# Fitting a minibinder to a Vibrio vulnificus disulfide reductase

The site on this target, a TlpA family protein disulfide reductase from Vibrio vulnificus, mixed aromatic and aliphatic side chains with amides and lysines. A binder had to cover the greasy groups without stripping water from polar ones that would find no new partner.

Target sequence: MSKYITLLLLSSVSIASECPTPDGFIEADNRLAWAYPTAKPVTLINLWAVWCPPCLKELPMLDNIATNSHYAIETIHIGNNPEAVENTFTKLEVKHLTKTIESNFNLLYDWGFQGLPATMVVINGSVRYGYAGYIRNNGKEVAQWLECLDSRYKEKT

Starting minibinder, 86 residues: MYEGLKVLILFYKENGKEFVLVYPISPDEDPDEILEVLEEYFGEPDEVEVVDWEDFVKKDVKNILSEEELEAMKRMYENQIKRKQQ

In silico complex, binder last:
Amino acid sequence: MSKYITLLLLSSVSIASECPTPDGFIEADNRLAWAYPTAKPVTLINLWAVWCPPCLKELPMLDNIATNSHYAIETIHIGNNPEAVENTFTKLEVKHLTKTIESNFNLLYDWGFQGLPATMVVINGSVRYGYAGYIRNNGKEVAQWLECLDSRYKEKT
Amino acid sequence: MYEGLKVLILFYKENGKEFVLVYPISPDEDPDEILEVLEEYFGEPDEVEVVDWEDFVKKDVKNILSEEELEAMKRMYENQIKRKQQ
Repeated sequence: MSKYITLLLLSSVSIASECPTPDGFIEADNRLAWAYPTAKPVTLINLWAVWCPPCLKELPMLDNIATNSHYAIETIHIGNNPEAVENTFTKLEVKHLTKTIESNFNLLYDWGFQGLPATMVVINGSVRYGYAGYIRNNGKEVAQWLECLDSRYKEKT
Repeated sequence: MYEGLKVLILFYKENGKEFVLVYPISPDEDPDEILEVLEEYFGEPDEVEVVDWEDFVKKDVKNILSEEELEAMKRMYENQIKRKQQ
């Protein structure tokens, strides 16, 4: 009395193409329209100031992953101080990030942040995610996530 | 009232030009530890000052920041204090 049970391997049907959101990134409920042009369909926008050392600490990581062609990384300096921005980028050897200046600090609060640094992920002109404070994730994790988002939203056009 | 708000000022001088960093120090932060972190990123400064907010706003160096930047810096410091007290 020995019965051999044949185990059928069932391919699990999973929903492919989901991009798991990294810890600390919060999905935006209202999908606000982004007021500026973006270089790519998926664009990470980092808000910073020269007097904000946690902002300065994360710029090199953002610069490193900005060399990827699948998405864009842009920075906006909050405060009209172009000489200080130039000196900071030179000192930190930042080479691939934008030097956009926005003098209106109220936009930070309008975008739902209480301080700096602050990060948004804009997808096809809509703010889809936010991150308040210093990004704890490593650059590879962020880059892989932004690549995933690019692949997902690029296919819908 | 900005009792306990201190500002760390780092001066970098090269070829007659000056690059200045300012850092608002929370009451529970150690200026020497913060200075070590900032030196790692920017190198050893030519001069270092730690001043109270009242003294900082009287200095010419505050003029590297606009009035709006000064207010934003102050507001962010106050918010950090509120979070720690909760």

All structures and binding outcomes were computed rather than measured. In each round a script mutated the template, meaning the best binder so far. The starting design had no reliably predicted position on the target.

## Round 1: F19S/E69R

In predicted binding, the F19S/E69R variant underperformed the template. It lost an aromatic ring from strand 2 and reversed a charge on helix 4. Neither design docked reliably, so contacts could not explain the drop.

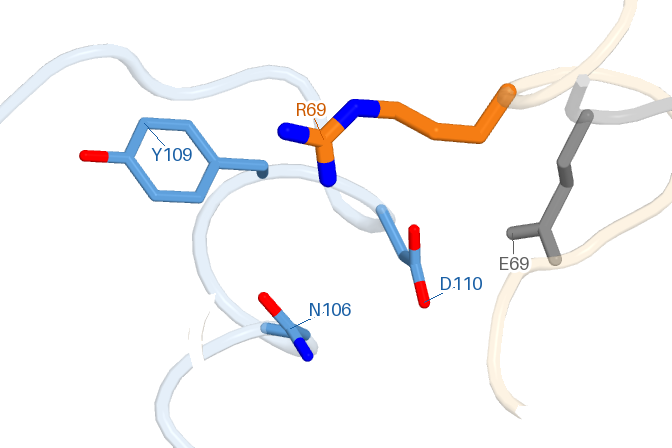
E69R near target N106, Y109 and D110, with the old binder laid onto the new pose (old side chain gray, new one orange, target residues blue). Dashes in these pictures mark polar contacts in a single prediction; the text follows the consensus of the predictions, so the two can differ.

## Round 2: F19Q

The F19Q variant was expected to bind more weakly than the template. A polar amide replaced the strand 2 ring, this time with no other change. The ring appeared useful, though its role could not be read without a settled pose.

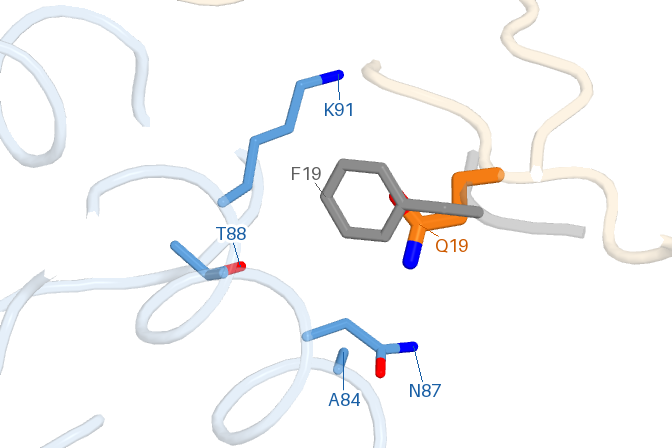
F19Q with target A84, N87, T88 and K91.

## Round 3: F19N/E69Q

F19N/E69Q was predicted to weaken binding. It put a shorter amide on strand 2 and neutralized an acid on helix 4. Placement stayed uncertain, and the template was kept.

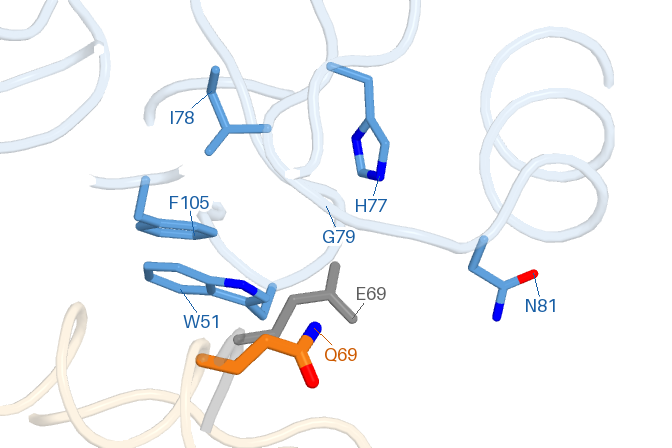
E69Q with target W51, N81 and F105.

## Round 4: P24A/R75K

Benchmarked against the template, P24A/R75K ranked about equally for predicted binding. Removing a strand 2 proline and exchanging basic residues on helix 4 gave no dependable pose, and the pair was not carried forward.

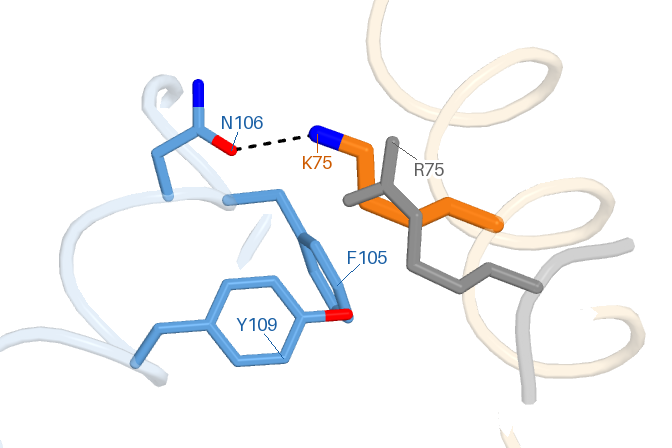
R75K with target F105, N106 and Y109.

## Round 5: V22I/E69Q

Introducing V22I/E69Q brought a decline in modelled binding. Strand 2 gained a methyl group while helix 4 lost a charge. There were no trustworthy contacts to interpret.

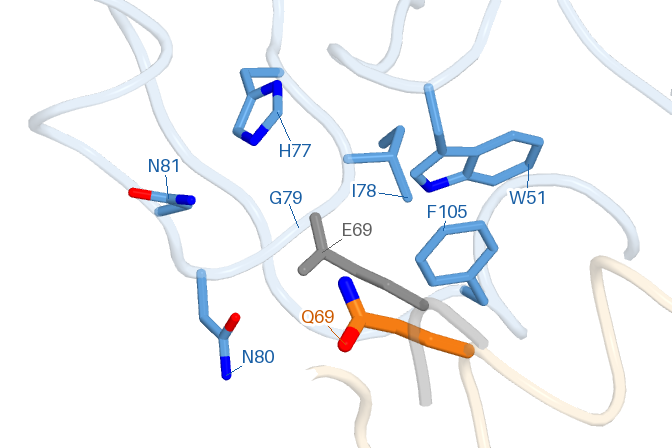
E69Q with target W51, N80, N81 and F105.

## Round 6: Y12S/E69R

For Y12S/E69R, computed binding worsened. A large aromatic on strand 1 became a small polar residue, alongside the charge reversal on helix 4. The pose, and with it the cause, remained unresolved.

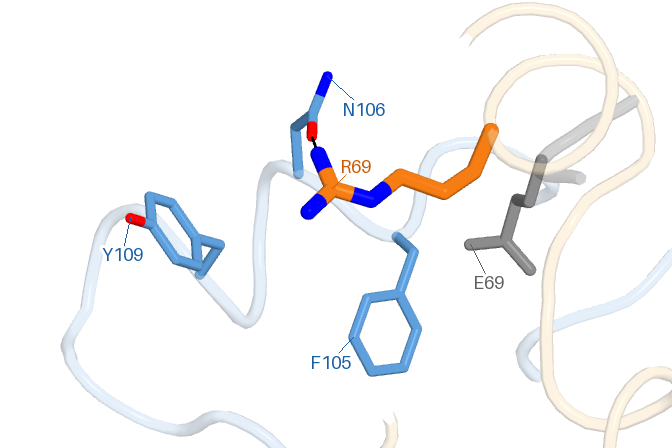
E69R near target F105, N106 and Y109, with the old binder laid onto the new pose.

## Round 7: E69I/R75V

The E69I/R75V variant's predicted binding fell short of the template's. Two charged residues on helix 4 became β-branched hydrophobics. These generally suit helices poorly, but no reliable complex was available to support that explanation.

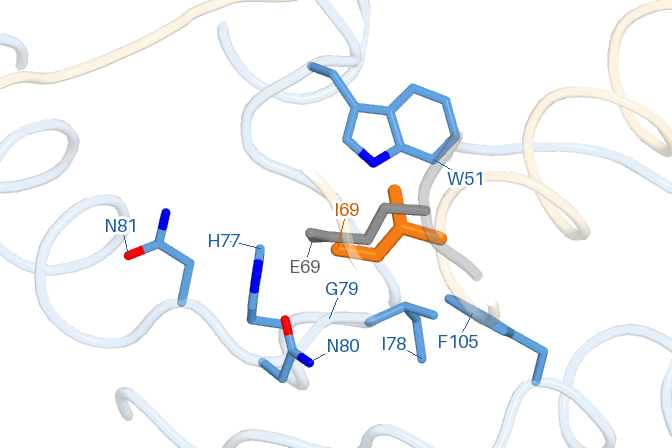
E69I with target W51, N80, N81 and F105.

## Round 8: E69M/M73V

Compared with the template, E69M/M73V was expected to bind less tightly. Helix 4 traded an acid for a flexible hydrophobic chain, and a methionine for a shorter, branched one. Docking was again uncertain. Every variant replacing binder E69 had fared worse, although none changed it alone.

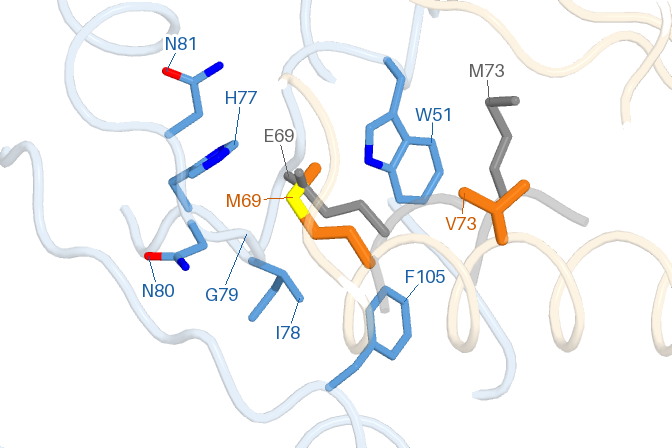
E69M/M73V with target W51, N80, N81 and F105.

## Round 9: F42S

F42S was predicted to leave binding about as it was. Removing this ring from helix 1 left the binder without a definite pose, so the tie said little about the ring's worth in a formed interface. The starting design remained the template.

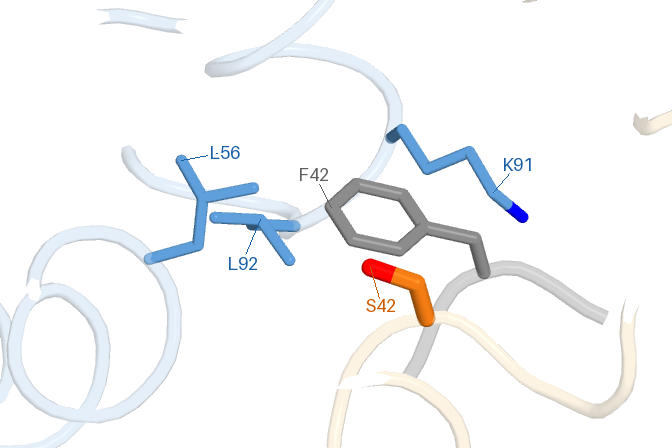
F42S with target L56, K91 and L92.

## Round 10: Y41W/A72N

Set against the template, Y41W/A72N ranked far higher for predicted binding. A credible pose emerged, in which binder W41 on helix 1 lay against target P54 and K57, and binder N72 on helix 4 met target F105.

The larger indole plausibly covered more of the proline ring and lysine stem than tyrosine could, while asparagine offered more reach than alanine. Neither mutation was isolated, and both entered the template.

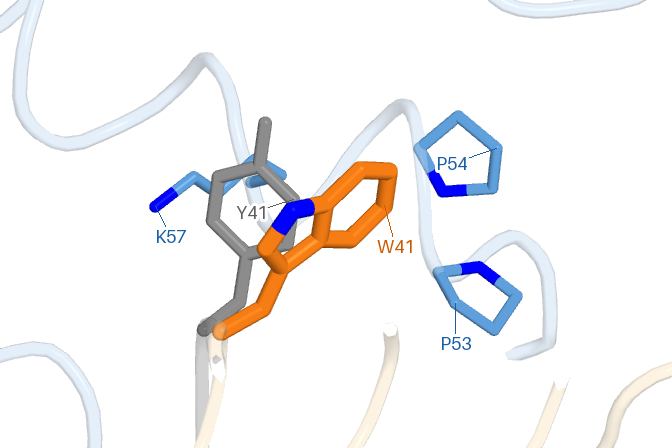
Y41W with target P53, P54 and K57, the old binder laid onto the new pose.

## Round 11: L65F/I81V

Introducing L65F/I81V gave an improvement in modelled binding. In a binder loop, L65 had touched target W51, whereas F65 reached both V50 and W51. A broad ring probably suited this hydrophobic pair. Binder position 81, on helix 4, made no lasting target contact before or after, but an indirect contribution could not be excluded. Both mutations were carried forward.

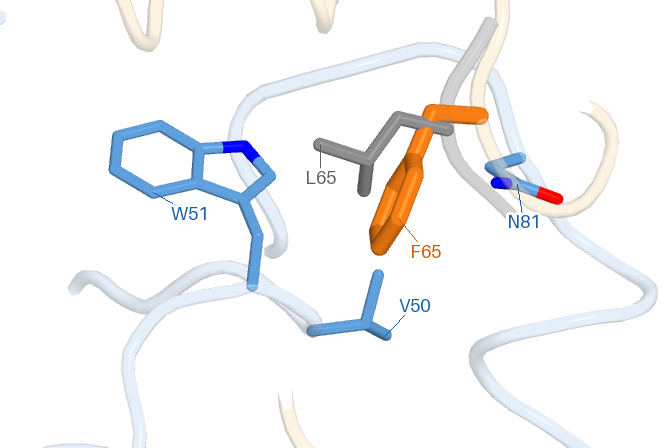
L65F with target V50, W51 and N81.

## Round 12: R75K

With R75K, computed binding improved greatly. On helix 4, arginine had hydrogen-bonded to target N106. Lysine kept that bond and also rested against target F105, perhaps because its slimmer chain fitted beside the ring.

The change spread across the interface. Binder Y23, P24 and W41 gained contacts with target P54, W51 and Y134, respectively, while binder F19 left target T88, suggesting that the whole binder had reseated. The same mutation had shown no benefit in round 4, but there it came with P24A, on a template lacking a settled pose. This variant became the template.

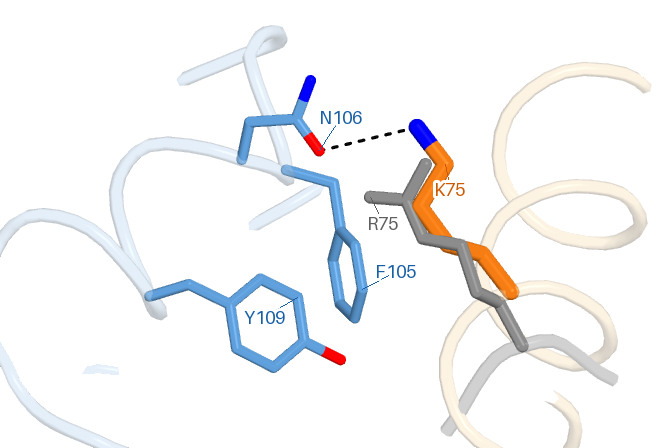
R75K with target F105, N106 and Y109.

## Round 13: F19D

In predicted binding, the F19D variant underperformed the template by a wide margin. The strand 2 ring had leaned on target K91, and with aspartate the binder could no longer be placed reliably. An acid might seem a natural partner for lysine, but the useful surface was probably lysine's hydrocarbon stem. That inference also fitted the poorer variants carrying serine, glutamine or asparagine here.

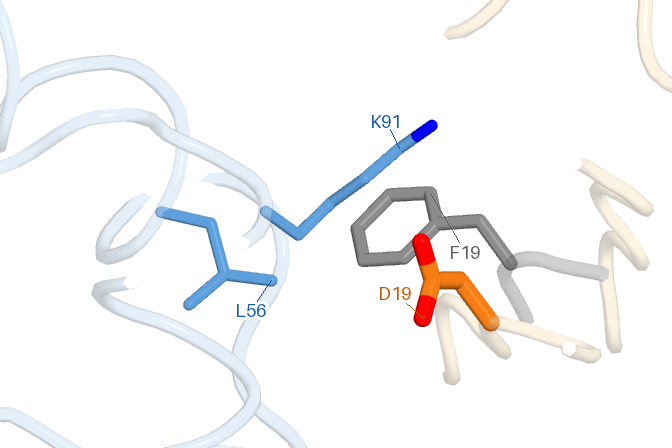
F19D with target L56 and K91, the variant laid onto the earlier design's pose.

## Round 14: F11K/M76Q

The F11K/M76Q variant was expected to bind far more weakly than the template. On helix 4, M76 had nestled among target W51, F105, G115 and L116. Glutamine added a hydrogen bond to the L116 backbone but lost F105. Binder N79 also gained a bond to the backbone of target Q114, while the distant contact changes of round 12 were reversed.

The new bonds apparently did not repay the lost packing. However, binder position 11 on strand 1 had no consistent target contact in either form, and a lysine there may have disturbed the fold, so the blame could not be assigned.

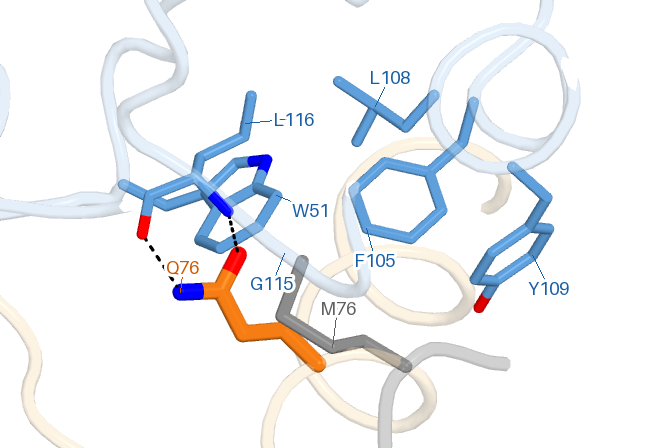
M76Q with target W51, F105, G115 and L116.

## Round 15: M76Q/N79H

M76Q/N79H was predicted to weaken binding sharply. Binder Q76 again exchanged contact with target F105 for a backbone bond to L116. One helical turn along, H79 preserved asparagine's hydrogen bond and packing with target Y109.

Binder P24, W41 and E68 lost their links to target W51, Y134 and N80, respectively, while binder F19 and N72 picked up target T88 and W51. Two large losses sharing M76Q suggested that an amide was costly in this nonpolar hollow, though the mutation was never tested alone.

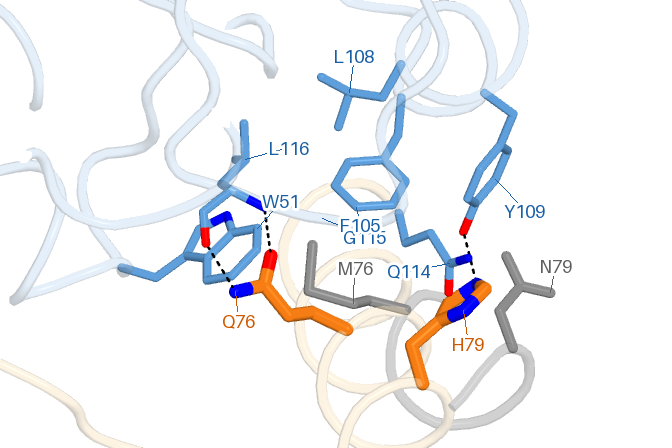
M76Q/N79H with target W51, F105, Y109, Q114 and L116.

## Round 16: P24A

Benchmarked against the template, P24A ranked far lower for predicted binding. The strand 2 proline had sat against target W51, which alanine did not steadily reach. Binder Y23 also lost target P54, binder W41 lost target Y134, and binder E68 lost its bond to the backbone of target N80.

Proline likely supplied both a ring to meet the indole and a backbone constraint that positioned its neighbors. The template was kept.

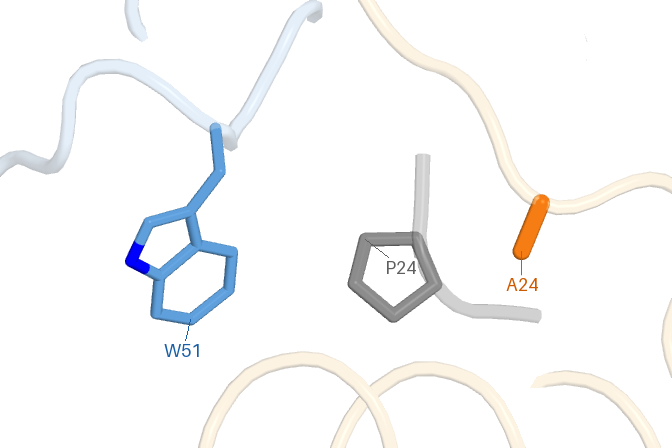
P24A with target W51.

## The final design

The best design was the round 12 variant, Y41W/L65F/A72N/R75K/I81V relative to the start. It ranked far above the start for predicted binding, and its interface was modelled with confidence.

Final sequence: MYEGLKVLILFYKENGKEFVLVYPISPDEDPDEILEVLEEWFGEPDEVEVVDWEDFVKKDVKNIFSEEELENMKKMYENQVKRKQQ

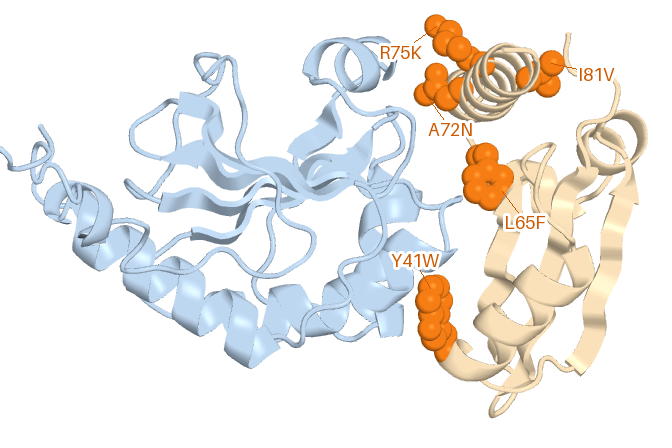
The whole final complex, with the target pale blue, the binder pale orange and side chains that differ from the start as orange spheres.

## What this target wanted

The predictions favored nonpolar cover for target W51 and F105. Binder P24, F65, M73 and M76 gathered around W51, while binder N72, K75 and M76 met F105. Single mutations gave the clearest support for proline at 24, lysine at 75 and phenylalanine at 19, the last against target K91. Paired mutations pointed less directly to large aromatics at 41 and 65, asparagine at 72 and a flexible hydrophobic chain at 76. Binder Y23, L38, W41 and F42 covered the target helix bearing P53, P54 and K57.

Polar partners completed the modelled interface, though none was tested alone. Binder E14 formed a salt bridge with target K91, and binder E68, E69, N79 and R83 hydrogen-bonded to target N80, N81, Y109 and Q114, respectively.

The predictions argued against polar or acidic residues at binder position 19, against trimming P24 to alanine and, more tentatively, against replacing E69 or trading the packing of M76 for a hydrogen bond.